Substitutions in an antibody Fv against an Actinomycetes acyl-CoA dehydrogenase

Target acyl-CoA dehydrogenase: MDFKPNQSGLDRLFTTIAAEVESVDELLRGEYAGRAPEEIVAPAARAFEAIGIESLSEEWIVDYARAVSADEPFSINLG

Starting Fv, with heavy (HC) and light (LC) chains each numbered sequentially: VH: QVQLQESGAELVRPGASVKLSCKASGYTFPISNFNWVKQRPGQGLEWIGNIYLSNGITNYNQKFKDKATLTVDKSSNTAYIQLSSPTSEDSAVYYCTRKDISGDYWGQGTTLTVSA VL: DIQLTQSPALMSASPGEKVTMTCSASSSSFYFYWYQQKPRSSPKPWIYLASKLESGVPARFSGSGSGTSYSLTISSMEAEDAATYYCQQSGFGSKTFGGGTKLELK

Backbone model:
Amino acid sequence: MDFKPNQSGLDRLFTTIAAEVESVDELLRGEYAGRAPEEIVAPAARAFEAIGIESLSEEWIVDYARAVSADEPFSINLG
Amino acid sequence: QVQLQESGAELVRPGASVKLSCKASGYTFPISNFNWVKQRPGQGLEWIGNIYLSNGITNYNQKFKDKATLTVDKSSNTAYIQLSSPTSEDSAVYYCTRKDISGDYWGQGTTLTVSA
Amino acid sequence: DIQLTQSPALMSASPGEKVTMTCSASSSSFYFYWYQQKPRSSPKPWIYLASKLESGVPARFSGSGSGTSYSLTISSMEAEDAATYYCQQSGFGSKTFGGGTKLELK
């Protein structure tokens, strides 16, 4: 996901989102690591939606769910 | 596994400000998205707005921007909607909804009646 | 802003008939949902992420979506399926409900 933020208001929002993305990732891995990816897609979509990230594609969420399932690193780029 | 308990029915006079509440209980997560939805008798669902529990950021349907104010108390897992200057057009059932990693949850609805 | 148009507004079906209702969106989003509402009840989450059934939803229900066109299908109508169905889409900090399709038992 390539995003080109404009200016200082976005810097504060971006910092807040990054911390919340880390919290979502930690929560999902704590609850779902090792489970089948298909069990993780819906919880992941809901978790990101709950912090205001509502533009993720199904493909991105599936790829993320596979990483959570395998407890592997995943690059989450917001800009 | 999450339960949303909305505040009780309200009967108010026009112009009297009203604040409705929605408490989440059960196995709750700190990351969630509270929404408020209006439904007048025999009518469809109108999204009023939402508030993110984690950071308090709000989004509003433009129709309700000057009518509704959403707040949240993170420590009590409770969302609030305050309706300013109610008129008969505000008489409706107000649903609280919440999404988190475990699901999409709806309260029972609060009936607001605005009468003379 | 997201705009959702549900069609038809009202329909009826006999037991055993296949039912299809549609929801047309002004933009595409993975965050697409269906809700079932019966009289004097709150809406119930029914289909999430366009095609996935909520827990307890009978297998005769299905959802599909491509681009800006989404549908809810009942393969074989049952009396208990009579209800109003709402589509809902989220995106870019906005959430919108469709106007609803009222499904009646014929």

All structures and binding outcomes described here were predicted by computer, and none was measured.

1. The first variant made the substitution HC I31->L in CDR-H1, where isoleucine packed against target S23, V24 and A50. Predicted binding was essentially unchanged. Leucine lay against target E20 and I51 instead, suggesting that one aliphatic contact had been traded for a comparable one. The starting design remained the template, the best design so far on which each variant was built.

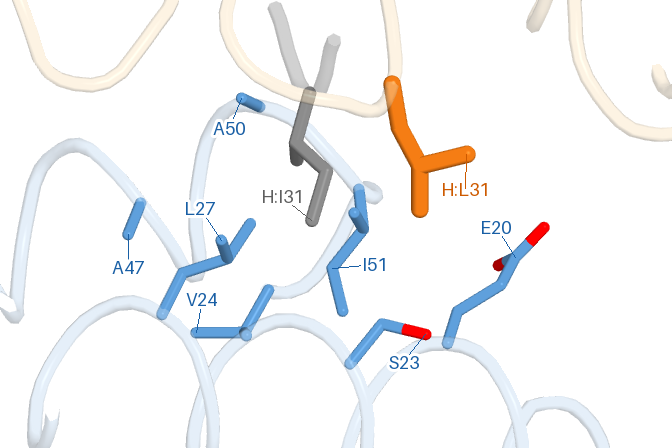
HC I31->L near target E20, S23, V24, A50 and I51, with the old side chain gray, the new one orange and target residues blue. Each close-up shows one of several predicted models, with close polar atoms joined by dashes; only those that persist from model to model count as bonds in the text.

2. HC N55->D/D104->N changed a CDR-H2 asparagine that hydrogen-bonded to target E20 and a CDR-H3 aspartate that grazed target R46. The result was a large predicted loss, and the pair was dropped. The Fv could not be placed reliably. Putting a carboxylate beside a glutamate and removing one near an arginine could both be unfavorable, but their effects were not separated.

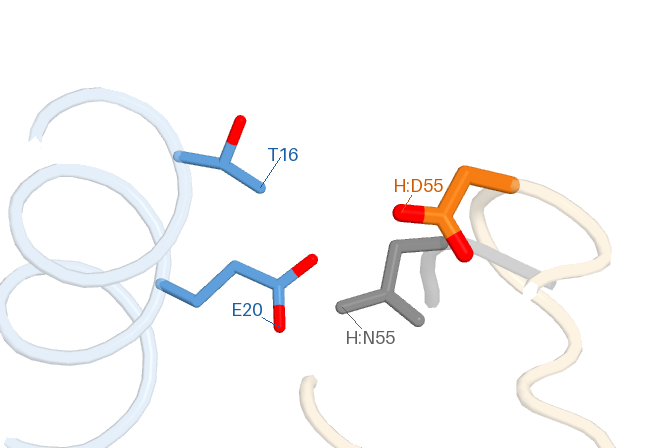
HC N55->D, with the variant laid onto the template's pose beside target T16 and E20.

3. LC F92->K replaced a CDR-L3 phenylalanine that only brushed target E54. It made no appreciable difference to the prediction, and the template stood. Lysine was just as marginal a neighbor of E54, so its complementary charge apparently went unused.

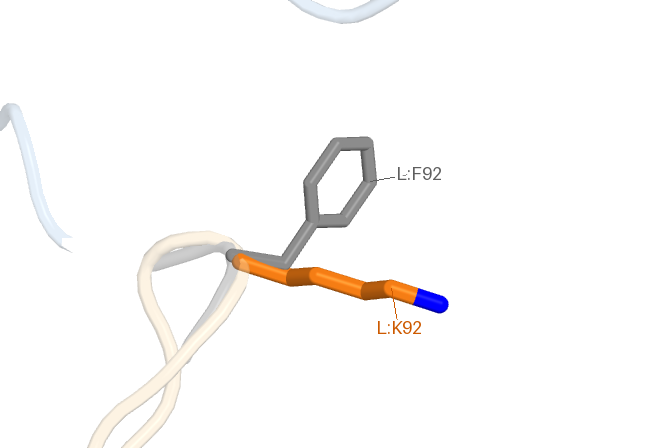
LC F92->K, with no target residue close enough to be drawn.

4. HC I101->T was paired with LC S90->Y. The CDR-H3 isoleucine lay against target L27, E31, P43 and A47 and made a backbone hydrogen bond to target R46, while the CDR-L3 serine hydrogen-bonded to target E49. The combination was expected to hurt binding and was set aside. No dependable pose emerged. Threonine may have been too polar for that largely nonpolar patch, or tyrosine too bulky for the serine's place.

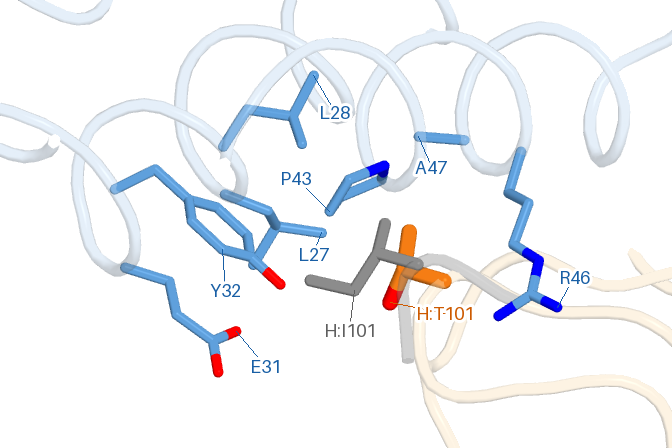
HC I101->T among target L27, E31, P43, R46 and A47.

5. HC I101->L/LC Y33->L altered the same isoleucine along with a CDR-L1 tyrosine that hydrogen-bonded to target E49. Modelled binding held about level, and neither substitution was kept. HC L101 packed against target L27, L28, Y32 and P43, whereas LC L33 found no steady partner. LC S90 also lost its bond to target E49, but LC E54 gained a salt bridge to target R46, so the changes may have offset one another.

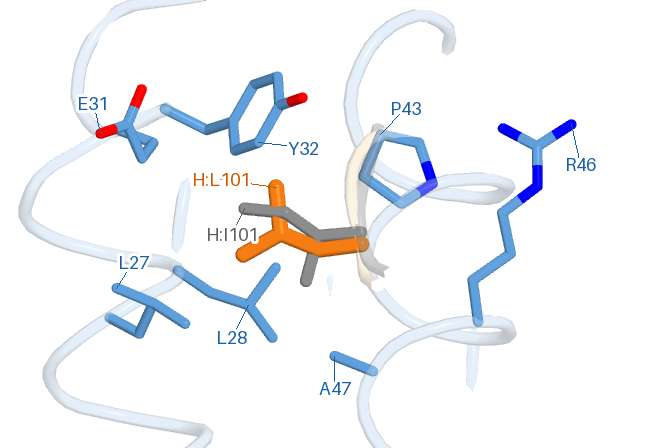
HC I101->L with target L27, L28, E31, Y32 and P43.

6. HC I101->P was tried alone, again replacing the isoleucine that spanned target L27, E31, P43 and A47. This brought a predicted gain and became the template. Proline retained the contacts with P43 and A47 and the backbone bond to target R46. Nearby, HC P30 now met target L27, and HC I31 exchanged target S23 and V24 for A47. Proline restricts the backbone, and it may have steadied CDR-H3 while its compact ring let CDR-H1 settle differently.

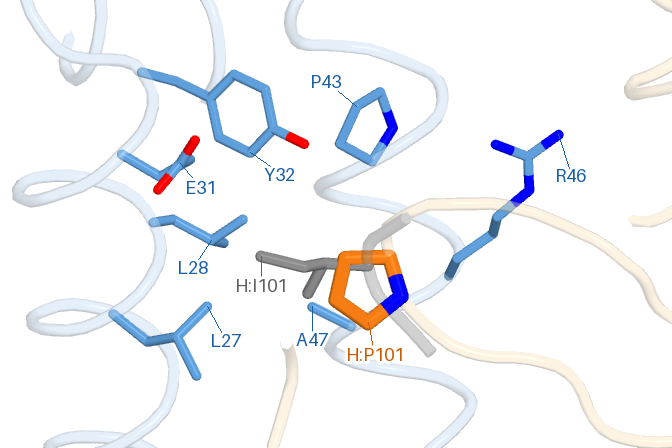
HC I101->P with target L27, E31, P43, R46 and A47.

7. HC G103->M added a side chain to a CDR-H3 position in glancing contact with target R46. A predicted loss followed, so glycine stayed. The complex was too uncertain to assign contacts. Methionine could have crowded the arginine, or the loop may have needed a backbone conformation that glycine adopts more easily.

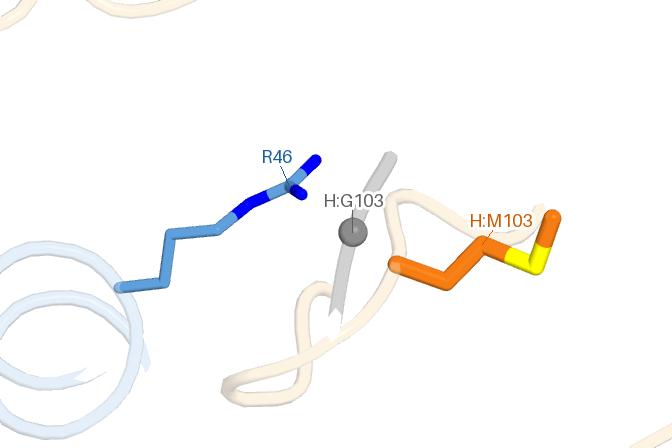
HC G103->M beside target R46.

8. LC F30->Y put a hydroxyl on a CDR-L1 ring that, in this template, rested on target V41, S57, E58 and I61. The substitution was expected to hurt and was not retained. With no reliable pose the cause remained open, although partly burying a hydroxyl near valine and isoleucine could be costly.

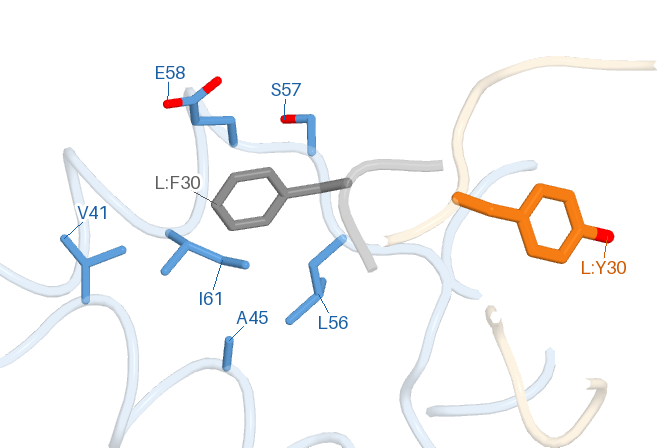
LC F30->Y, with the variant laid onto the template's pose near target V41, S57, E58 and I61.

9. HC F29->V/LC Y31->R replaced two aromatic residues. The CDR-H1 phenylalanine covered target L27, E31 and Y32, and the CDR-L1 tyrosine lay on target A45, E49 and E54. The predicted loss was large, leaving the template as it was. No convincing binding arrangement was found. Lost ring packing on either chain was a plausible cause, and offering an arginine to the glutamates did not rescue the pair.

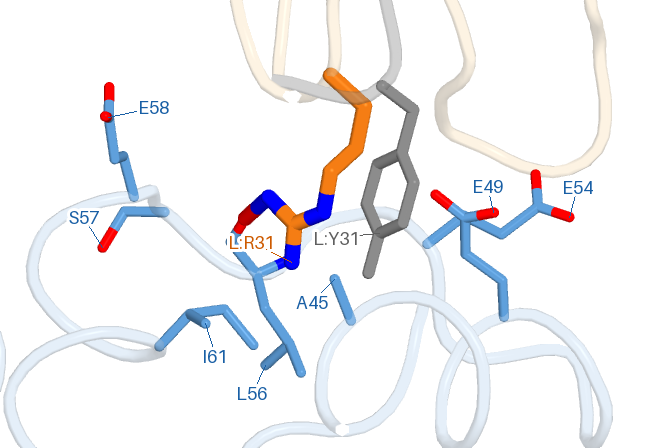
LC Y31->R near target A45, E49 and E54.

10. LC K52->R changed a CDR-L2 lysine that scarcely reached target V41. It was expected to help binding and was carried forward. Arginine packed against V41 and formed a salt bridge with target E58. Since the charge was the same, the benefit probably came from the longer reach and broader hydrogen-bonding surface of the guanidinium group.

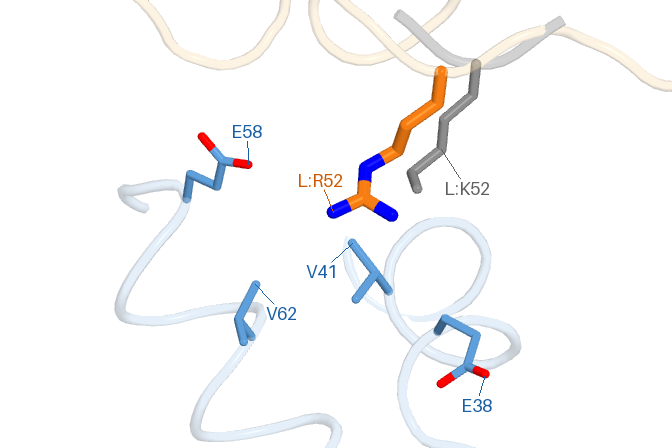
LC K52->R with target E38, V41, E58 and V62.

11. HC S54->R/P101->F replaced a CDR-H2 serine at the fringe of target E20 and I51, together with the proline seated on target P43 and A47. The pair was expected to hurt badly and was discarded. Its placement on the target was uncertain. Phenylalanine would add bulk and release the proline's backbone restraint, though the arginine could also have been responsible.

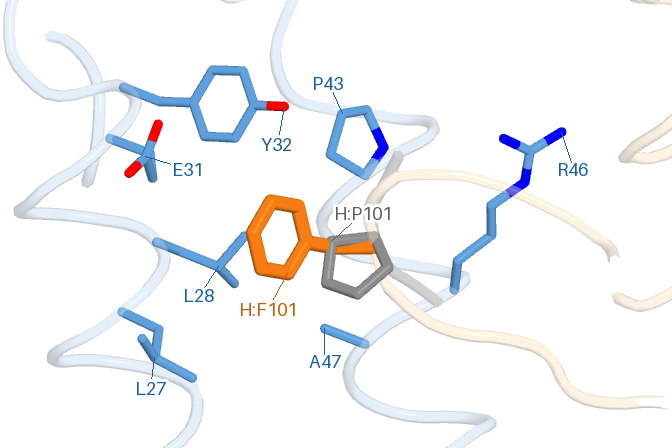
HC P101->F among target L27, Y32, P43, R46 and A47.

12. LC F92->G removed the CDR-L3 ring, which by now leaned on target S55. Predicted binding hardly moved, and the template was retained. Glycine made only a passing contact with target E54. Taken with the earlier lysine variant, this suggested that the side chain here contributed little.

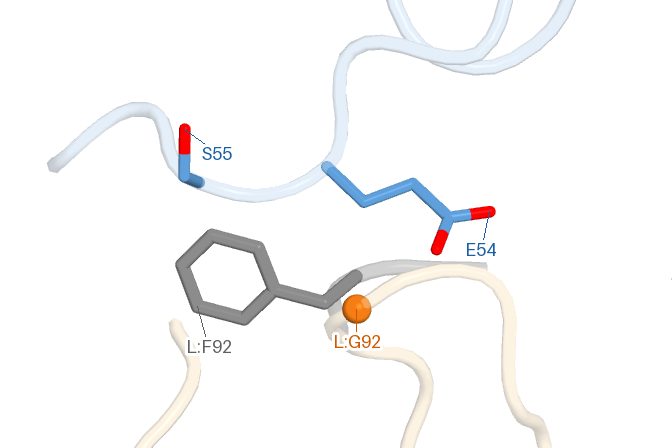
LC F92->G beside target E54 and S55.

13. HC F29->V returned, this time with LC Y48->R. The phenylalanine still covered target L27, E31 and Y32, and the framework tyrosine sat against target A42. A large predicted loss ruled the variant out. The Fv adopted a different pose, in which HC V29 had no stable contact and LC R48 just skimmed target A19. Both variants carrying HC V29 had fared very poorly, which pointed to a need for the ring, although that substitution was never tested alone.

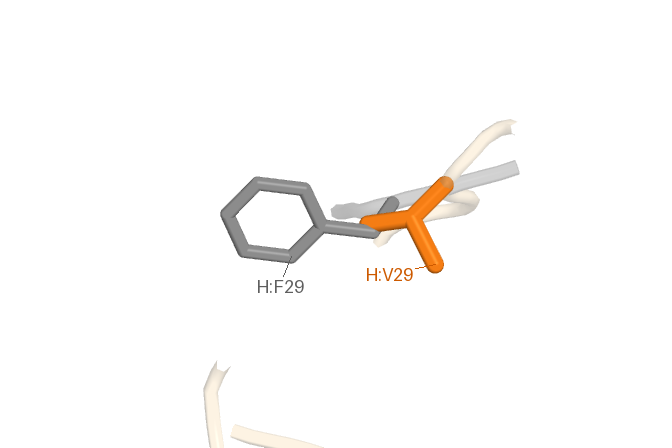
HC F29->V, with the template laid onto the variant's pose and no target residue close enough to be drawn.

14. HC S32->A/LC Y33->F removed two hydroxyls, one from a CDR-H1 serine lightly touching target A50 and one from the tyrosine bonded to target E49. Together they gave a large predicted gain and became the template. Alanine remained peripheral, and phenylalanine had no steady target contact. Elsewhere, HC N33 gained a hydrogen bond to target E49, LC Y31 traded packing on target L56 for a bond to its backbone, and HC Y52 lost contact with target I51. The benefit therefore seemed indirect, perhaps a resettling of the loops, and could not be assigned to either substitution.

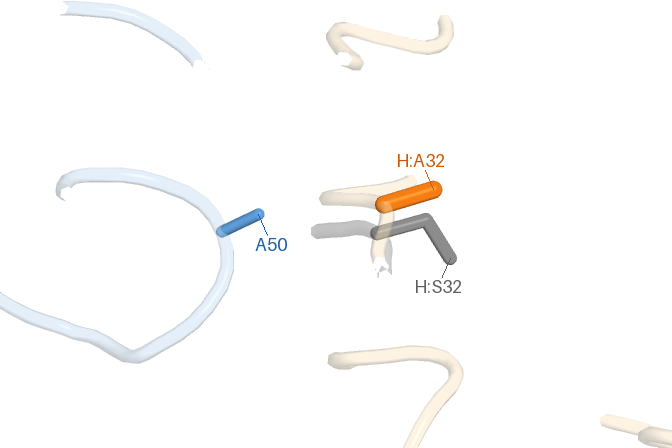
HC S32->A beside target A50.

15. HC S54->T/LC Y31->F changed a serine with no steady target contact and the tyrosine that packed on target E54 and I61 while bonding to the backbone of target L56. The outcome was a predicted loss, and neither was adopted. Threonine also lacked a partner. Phenylalanine packed against target E49, E54, L56 and I61, and LC L49 picked up target A45 and I61. However, the bond to L56 was gone, as were those from HC N33 to target E49 and LC S90 to target E54. The extra packing apparently could not replace this polar network.

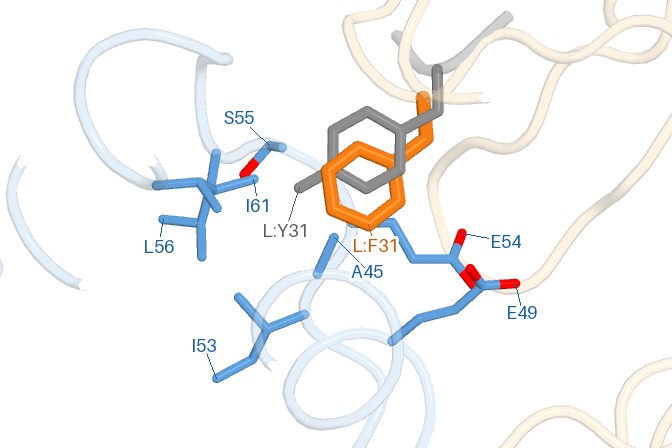
LC Y31->F with target E49, E54, L56 and I61.

The best design was variant 14, which carried HC S32->A/I101->P and LC Y33->F/K52->R. It showed a large predicted gain over the start, with a confidently modelled interface.

Final Fv: VH: QVQLQESGAELVRPGASVKLSCKASGYTFPIANFNWVKQRPGQGLEWIGNIYLSNGITNYNQKFKDKATLTVDKSSNTAYIQLSSPTSEDSAVYYCTRKDPSGDYWGQGTTLTVSA VL: DIQLTQSPALMSASPGEKVTMTCSASSSSFYFFWYQQKPRSSPKPWIYLASRLESGVPARFSGSGSGTSYSLTISSMEAEDAATYYCQQSGFGSKTFGGGTKLELK

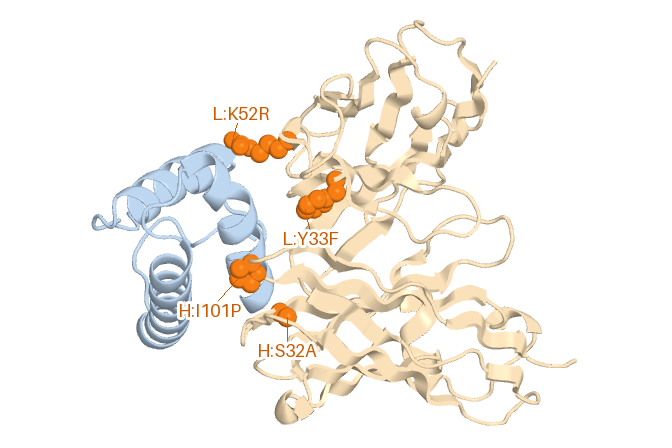
The final complex, with the target pale blue, the Fv pale orange and side chains that differ from the start as orange spheres.

Overall, the predictions favored nonpolar packing on the target's helices alongside well-placed polar partners for its glutamates. On the nonpolar side, the aromatic HC F29, with HC P30 and I31, covered the surface around target L27, while HC Y52 and LC Y48 rested on target A50 and A42, respectively. A compact proline at HC 101 best suited target P43 and A47, where the CDR-H3 backbone bonded to target R46.

On the polar side, target E49 was held by HC N33, HC K99 and LC K95. Target E54 was held by LC S90, LC K95 and the CDR-L3 backbone, and target E31 by HC Y27. The predictions preferred arginine at LC 52 to reach target E58, and phenylalanine over tyrosine at LC 30. Paired substitutions also supported keeping tyrosine at LC 31 and combining HC A32 with LC F33, whereas the side chain at LC 92 mattered little.

The predictions argued against methionine in place of HC G103. Less certainly, because these came only in pairs, they disfavored an acid facing target E20, threonine or phenylalanine at HC 101, tyrosine at LC 90, and loss of the rings at HC 29, LC 31 or LC 48.